A binder for this site on the DUF86 domain-containing protein from the TACK group faces a mixed chemical problem. Leucine and isoleucine side chains offer nonpolar surface, but they lie among glutamates, lysines and an arginine, whose charges are costly to bury without a partner. All structures and binding effects described here are predicted by computation, and none is measured.

Target sequence: MNRRMRYLDKLRHIDKRISNIRRWLPELGDEKTKLAIYKAFQEIVEAIFDIIAMKLVDLRIPPKDNYANLEELERRGMMEGSLLDTLREANGLRNRLVHSYNTLSDEIALKSIELLLPKLERVREVMEGWI

Starting binder, a 70-residue minibinder: MSEEEKKIDKFLEEAIIQLAASDEEKLDKKKVKEGIKLIERIKKEDLKTRKKLKEELKKVLIKGGLNPPQ

The two are predicted to dock like this:
């Protein structure tokens, strides 16, 4: 699979998981759907940061951790500051969802996912323009 | 919706995301719980009460280790 196809596969996965969350949030009524929403959100964030790392490699910049990679995007003017802040927030929420003992209420987490989702779609659009 | 109501709504949205995205090990758990309760109450109140509770929420979040907007 060539490099462009790897980018496109990850963008397609992001689109699918955004679509899943948009359908599942209004119908949330059980723990299984809640966990599916959390997993879909984690996959979106992971795919976005995978694409960012791949783009940095294409530019001959060694990728580091997620936050450091965002600093590099900022230095290069590759993404506006508001979307970079969105990605810092999304990465933070993903990290908290991975911990089994976090004290975050489901209500706050689910509302945050709802609020972040259209902004993550805009990030996806920006990254599509990188191809 | 008035400009004041839009500003309060944006403040609340940013506070909710900040609470969700923050490293819980760096936060005061009691203040975070107080902040969550204030957020829920602000959703149900009229504009005058929302303005007062927004200022209280800001103080509670700062004491809890967050940096809320405005």
């Amino acid at each position: 699979m060539n490099r462009r196809m790897r980018y496109l596969d990850k963008l397609r996965h992001i689109d699918k998981r955004i679509s899943n969350i948009r359908r599942w949030l209004p119908e949330l009524g059980d723990e299984k759907t809640k966990l599916a929403i959390y997993k879909a959100f984690q996959e979106i964030v992971e795919a976005i940061f995978d694409i960012i790392a791949m783009k940095l490699v294409d530019l001959r910049i060694p990728p580091k951790d997620n936050y450091a990679n965002l600093e590099e995007l900022e230095r290069r003017g590759m993404m506006e500051g508001s979307l970079l802040d969105t990605l810092r927030e999304a990465n933070g929420l993903r990290n908290r969802l991975v911990h089994s003992y976090n004290t975050l209420s489901d209500e706050i987490a689910l509302k945050s996912i709802e609020l972040l989702l259209p902004k993550l779609e805009r990030v996806r659009e920006v990254m599509e323009g990188w191809i | 919706m008035s400009e004041e109501e839009k500003k309060i709504d944006k403040f609340l949205e940013e506070a909710i995301i900040q609470l969700a995205a923050s490293d819980e090990e760096k936060l005061d758990k009691k203040k975070v719980k107080e902040g969550i309760k204030l957020i829920e109450r602000i959703k149900k109140e009229d504009l005058k009460t929302r303005k007062k509770l927004k200022e209280e929420l800001k103080k509670v979040l700062i004491k809890g280790g967050l940096n809320p907007p405005q």

The binder meets the target mainly through its first helix and the following loop, with its second helix near target E107. Each candidate is made from the best design so far, called the template, and compared with it. All mutations are in the binder.

The first candidate combines A20K and A21M in helix 1. A20 only grazes target G92, L93, R96, L104, I108 and S112, while A21 rests against target E89 and G92. Computed binding goes down sharply, and the starting design remains the template. The model finds no reliable placement for the candidate. Two long side chains may not fit where alanines lie so near the target, though their effects cannot be separated.

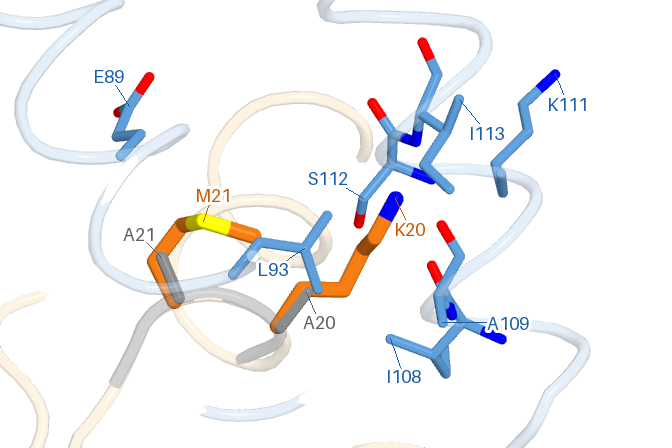
A20K and A21M laid onto the template's pose near target E89, L93, I108 and S112, with old side chains in gray, new ones in orange and target residues in blue. In every panel, a dashed line is a polar contact in that particular model; the discussion ignores those that don't recur across predictions.

I17S is paired with E24Q. In helix 1, I17 contacts target E89, S112, L115 and L116, and in the loop, E24 forms a salt bridge with target R96. This candidate is far less likely to bind, by the model, and is set aside. Its position on the target is uncertain. Serine gives up most of the isoleucine's nonpolar surface and glutamine removes a charge, so either could contribute.

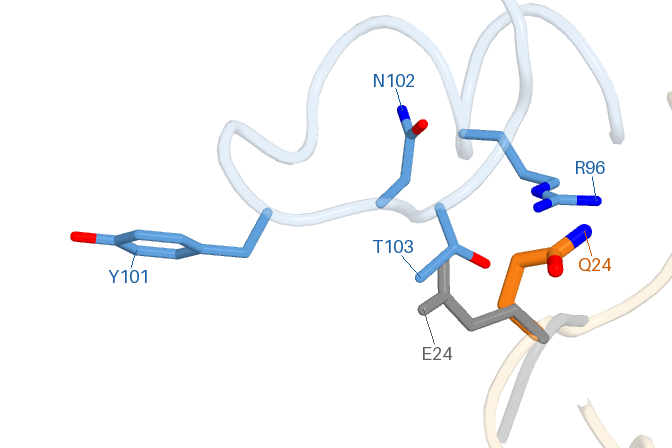
E24Q laid onto the template's pose, beside target R96, Y101, N102 and T103.

E13D and A21S both fall in helix 1, where E13 lies against target L115 and A21 against target E89 and G92. The pair is computed to be favorable and enters the template. D13 and S21 keep the same partners, so the contacts do not explain the gain, and neither mutation can be credited alone. Both are modest changes: one shortens an acid, and the other adds a hydroxyl to a small residue.

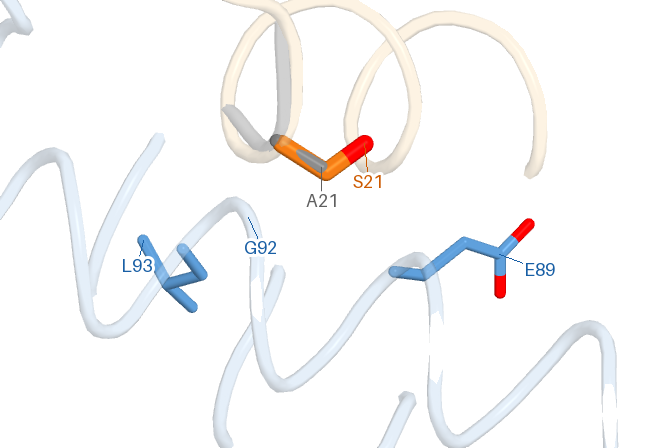
A21S with target E89, G92 and L93.

A15Q alters a helix 1 position that has no persistent contact with the target. Computed binding falls steeply, and alanine stays. Q15 has no lasting target contact either, leaving the loss unexplained at the interface. An effect on the binder's own fold is one possibility.

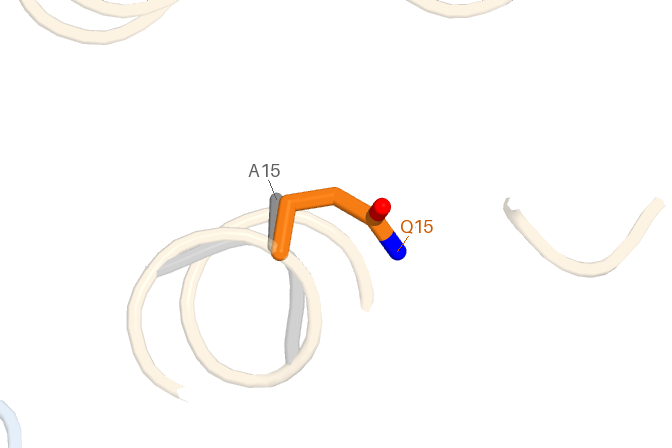
A15Q, with no target residue close enough to be drawn.

D13Y and A20F introduce two aromatic rings into helix 1, where D13 touches target L115 and A20 touches target L104. The combination is computed to be strongly unfavorable and is dropped. No dependable binding geometry emerges. Rings might seem suited to these leucine neighbors, but position 20 may lack the room, and the tyrosine could also be responsible.

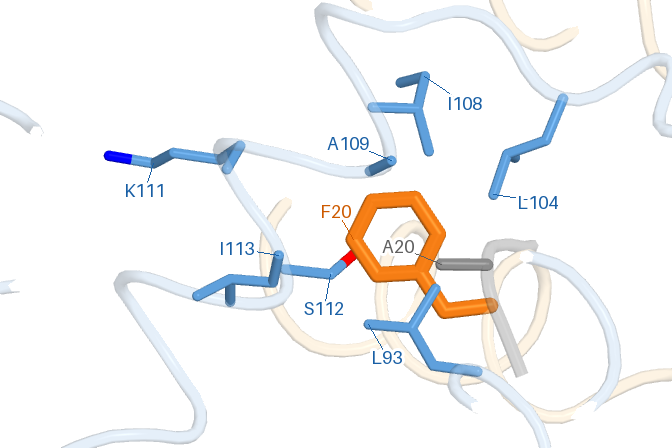
A20F laid onto the template's pose, among target L93, L104, I108 and S112.

The next candidate carries I17F and L27Q. I17 lies against target E89, S112, L115 and L116, whereas the loop residue L27 only brushes target R96. By the model, the candidate is much less likely to bind, and the template is unchanged. The binder cannot be placed with confidence. Phenylalanine preserves nonpolar character but has a wider, flatter shape that may fit poorly, although the loss of L27 could matter too.

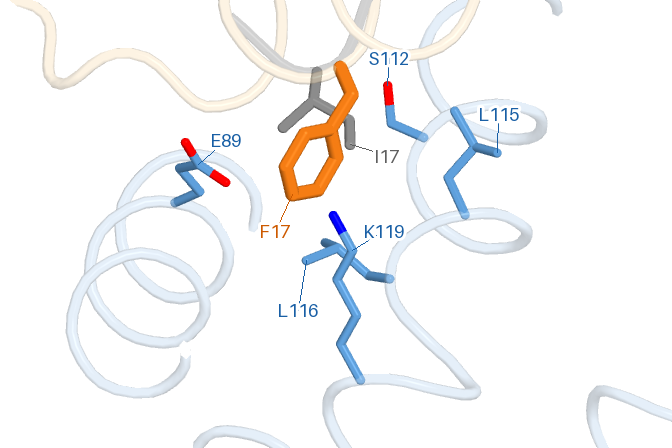
I17F with target E89, S112, L115, L116 and K119.

L19H is combined with S21L. In helix 1, the backbone of L19 hydrogen-bonds to target R96, and S21 sits against target E89 and G92. Computed binding goes far down, so neither mutation is kept. The model again leaves the arrangement of the complex unresolved. Leucine may crowd the close approach to the target's glycine, or the polar histidine may be a poor substitute at position 19.

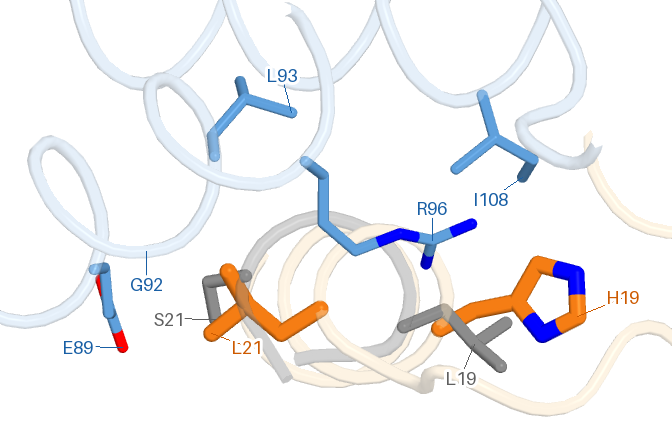
L19H and S21L with target E89, G92, L93, R96 and I108.

L19I, on its own, replaces the leucine whose backbone bonds to target R96 with its isomer. Computed binding goes up, and the candidate becomes the template. I19 retains the backbone hydrogen bond, while binder E24 loses its salt bridge with target R96, so that ion pair appears dispensable. The contacts offer no clear cause for the gain. Branching nearer the backbone may give a better fit beside target I108.

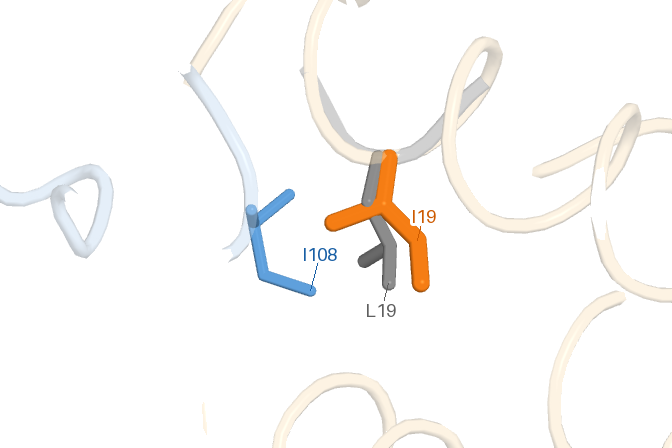
L19I beside target I108.

I19V removes one carbon from that isoleucine, whose backbone is bonded to target R96. The mutation is computed to be unfavorable, and I19 is retained. V19 makes the same hydrogen bond, which therefore does not account for the difference. Since isoleucine is preferred to both leucine and valine, the position probably responds to length and branching together.

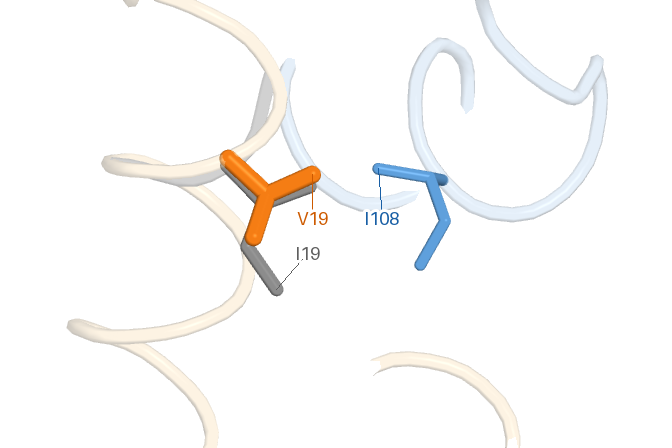
I19V beside target I108.

I16Q and S21K change two helix 1 contacts. I16 lies against target I108 and K111 and makes a backbone hydrogen bond to target S112, while S21 meets target E89 and G92. The model rates the candidate far less likely to bind, and it is discarded. It has no well-defined position on the target. Lysine could in principle pair with target E89, but its bulk, or the polar glutamine beside target I108, may outweigh any attraction.

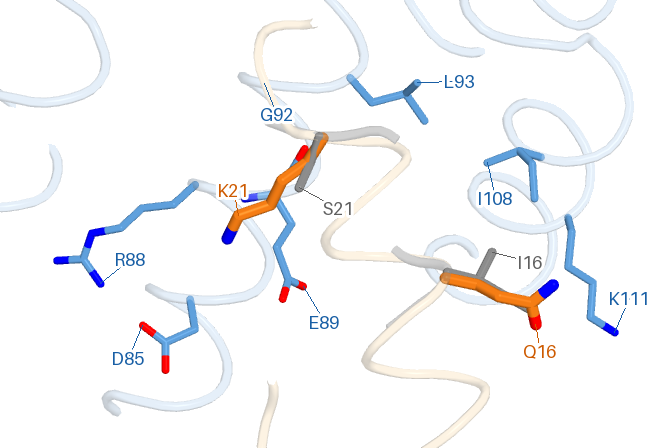
I16Q and S21K laid onto the template's pose, near target E89, G92, I108 and K111.

I16A is tested with E24K. I16 has its contacts with target I108, K111 and S112, and in the present template E24 touches target R96 and T103, hydrogen-bonding to the latter. Computed binding drops substantially, and the template stands. A16 keeps only target I108, and binder I17 loses target L116. K24 lies against target R96 and S100 without the hydrogen bond, and binder K43 gains a salt bridge with target E107. Thinner packing along helix 1 is a plausible cause, as is a positive charge beside the target's arginine.

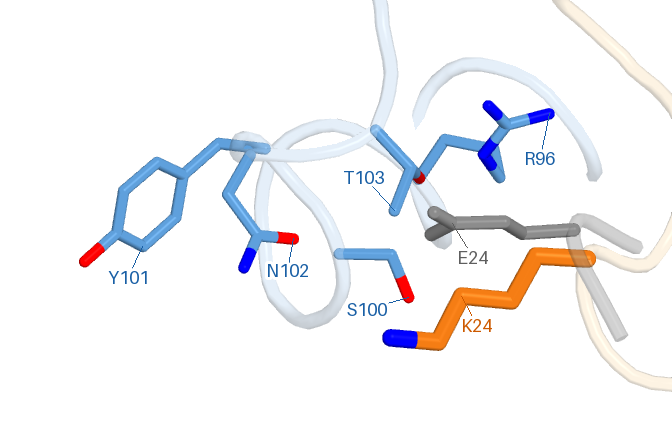
E24K with target R96, S100, Y101, N102 and T103.

A20L comes with S21A, which restores the starting residue. A20 lightly touches target G92, L93, R96, L104, I108 and S112, and S21 contacts target E89 and G92. The pair is computed to be highly unfavorable and is not carried forward. The binder shifts, bringing L20 against target E89 and L93, and A21 against target R88. Binder D23 gains target Y67, and binder E40 gains target I108 and a hydrogen bond to target S105. However, binder D13 and I17 lose target L115, and binder I16 loses target K111. Because alanine at 21 was compatible with the original placement, the larger residue at 20 is the likelier cause of the displacement.

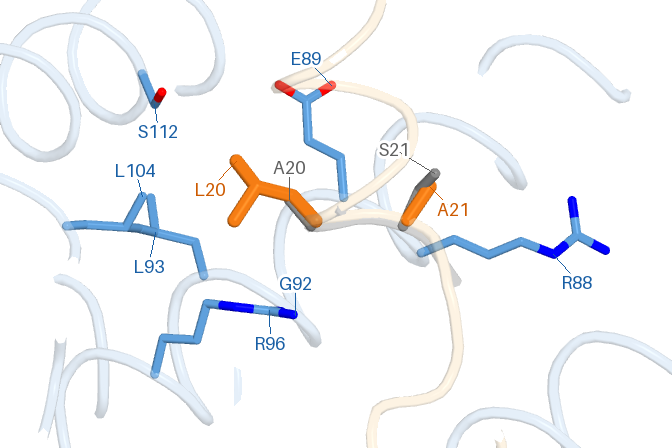
A20L and S21A, with the old binder laid onto the new pose, near target R88, E89, G92 and L93.

E24S shortens the loop residue that touches target R96 and hydrogen-bonds to target T103. Computed binding is essentially unchanged, and the template keeps E24. S24 still contacts both residues but lacks the hydrogen bond. This suggests that neither that bond nor the negative charge contributes much here.

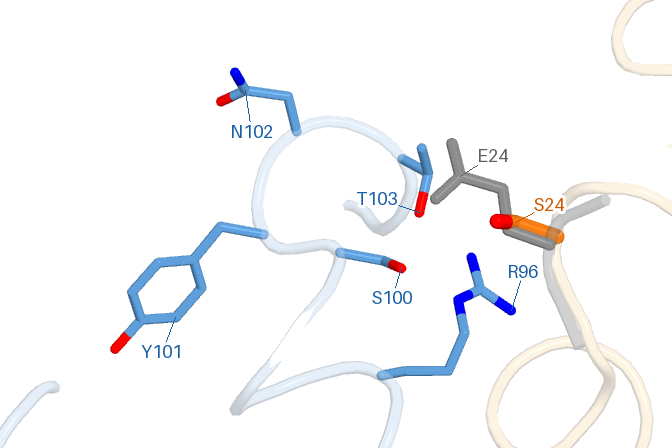
E24S with target R96, S100, Y101, N102 and T103.

E24P is paired with E40R. E24 has the same contacts with target R96 and T103, while E40, in helix 2, lies near the like charge of target E107. The candidate is more likely to bind, by the model, and both mutations join the template. P24 stays against target R96 and T103, and R40 forms a salt bridge with target E107. Replacing repulsion with attraction is a reasonable explanation, but proline may also help by stiffening the loop, and neither mutation is tested alone.

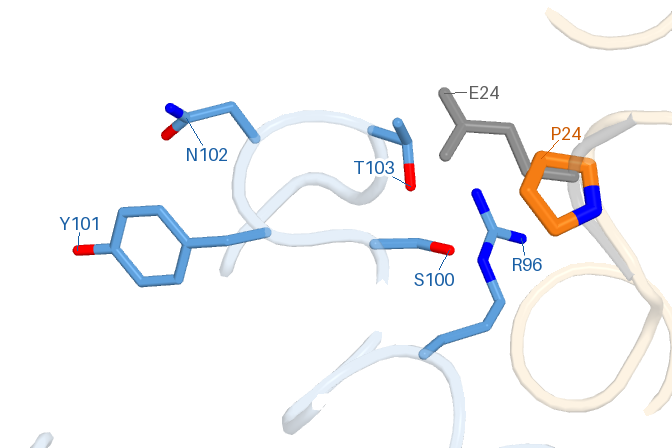
E24P with target R96, S100, Y101, N102 and T103.

I17R puts a charge in place of the isoleucine that contacts target E89, S112, L115 and L116. Computed binding goes down by a wide margin, so I17 stays. R17 still touches target E89, L115 and L116 and forms a salt bridge with E89, but it also approaches the positive target K119. Its contact with target S112 disappears, as does the backbone hydrogen bond from binder I16 to that serine. The new ion pair apparently cannot compensate for repulsion and a disturbed fit.

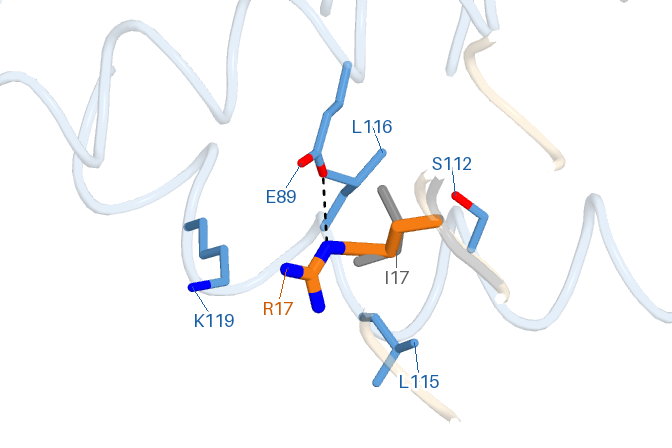
I17R with target E89, S112, L115, L116 and K119.

I17T replaces the same isoleucine, lying against target E89, S112, L115 and L116, with a smaller, polar residue that is also branched. It is computed to be very unfavorable, and the template is retained. T17 reaches only target S112 and L115. Binder I16 now rests against target S112 but loses its backbone hydrogen bond to it. Branching alone seems insufficient, and the site probably needs isoleucine's nonpolar reach as well.

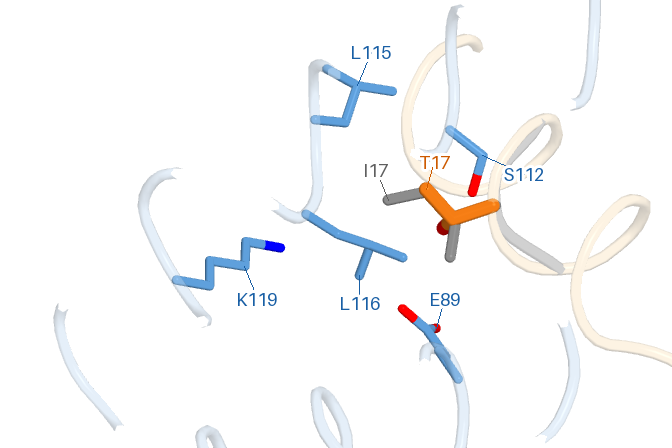
I17T with target E89, S112, L115, L116 and K119.

The best design overall carries E13D, L19I, A21S, E24P and E40R. Its computed binding is far above that of the starting design, and its interface is predicted with confidence.

Final binder: MSEEEKKIDKFLDEAIIQIASSDPEKLDKKKVKEGIKLIRRIKKEDLKTRKKLKEELKKVLIKGGLNPPQ

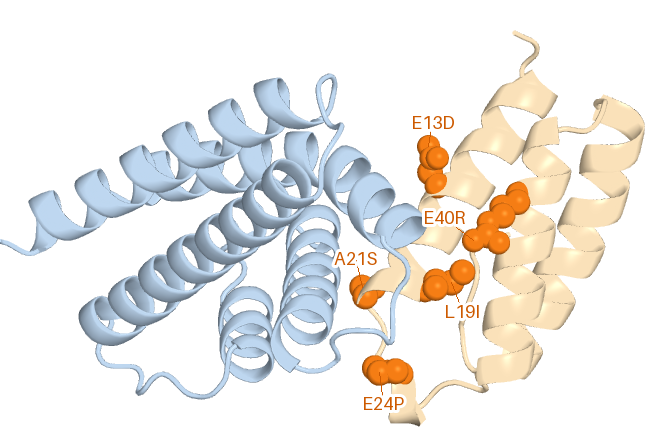
The whole final complex, with the target in pale blue, the binder in pale orange and the side chains that differ from the start as orange spheres.

For this target, the predictions favor a closely fitted helix with medium-sized aliphatic side chains. Binder I17 spans target E89, S112, L115 and L116, and every replacement tried, alone or in a pair, lowers computed binding greatly. Binder I16 covers target I108 and K111, and binder I19 and I36 also meet target I108, with isoleucine the preferred residue tested at 19. The backbones of binder I16 and I19 hydrogen-bond to target S112 and R96, respectively.

Small residues are favored at binder 20, beside target L104, and at binder 21, against target E89 and G92, although the evidence comes from paired mutations. Around this core, the best design has a short acid at 13 against target L115, proline at 24 against target R96 and T103, and a positive charge at 40 opposite target E107. Position 24 also tolerates glutamate or serine. The predictions argue against bulk at 20 and 21, against polar or charged residues at 17, against gaining a salt bridge at the expense of fit, and against assuming that a position without target contacts, such as A15, is free to change.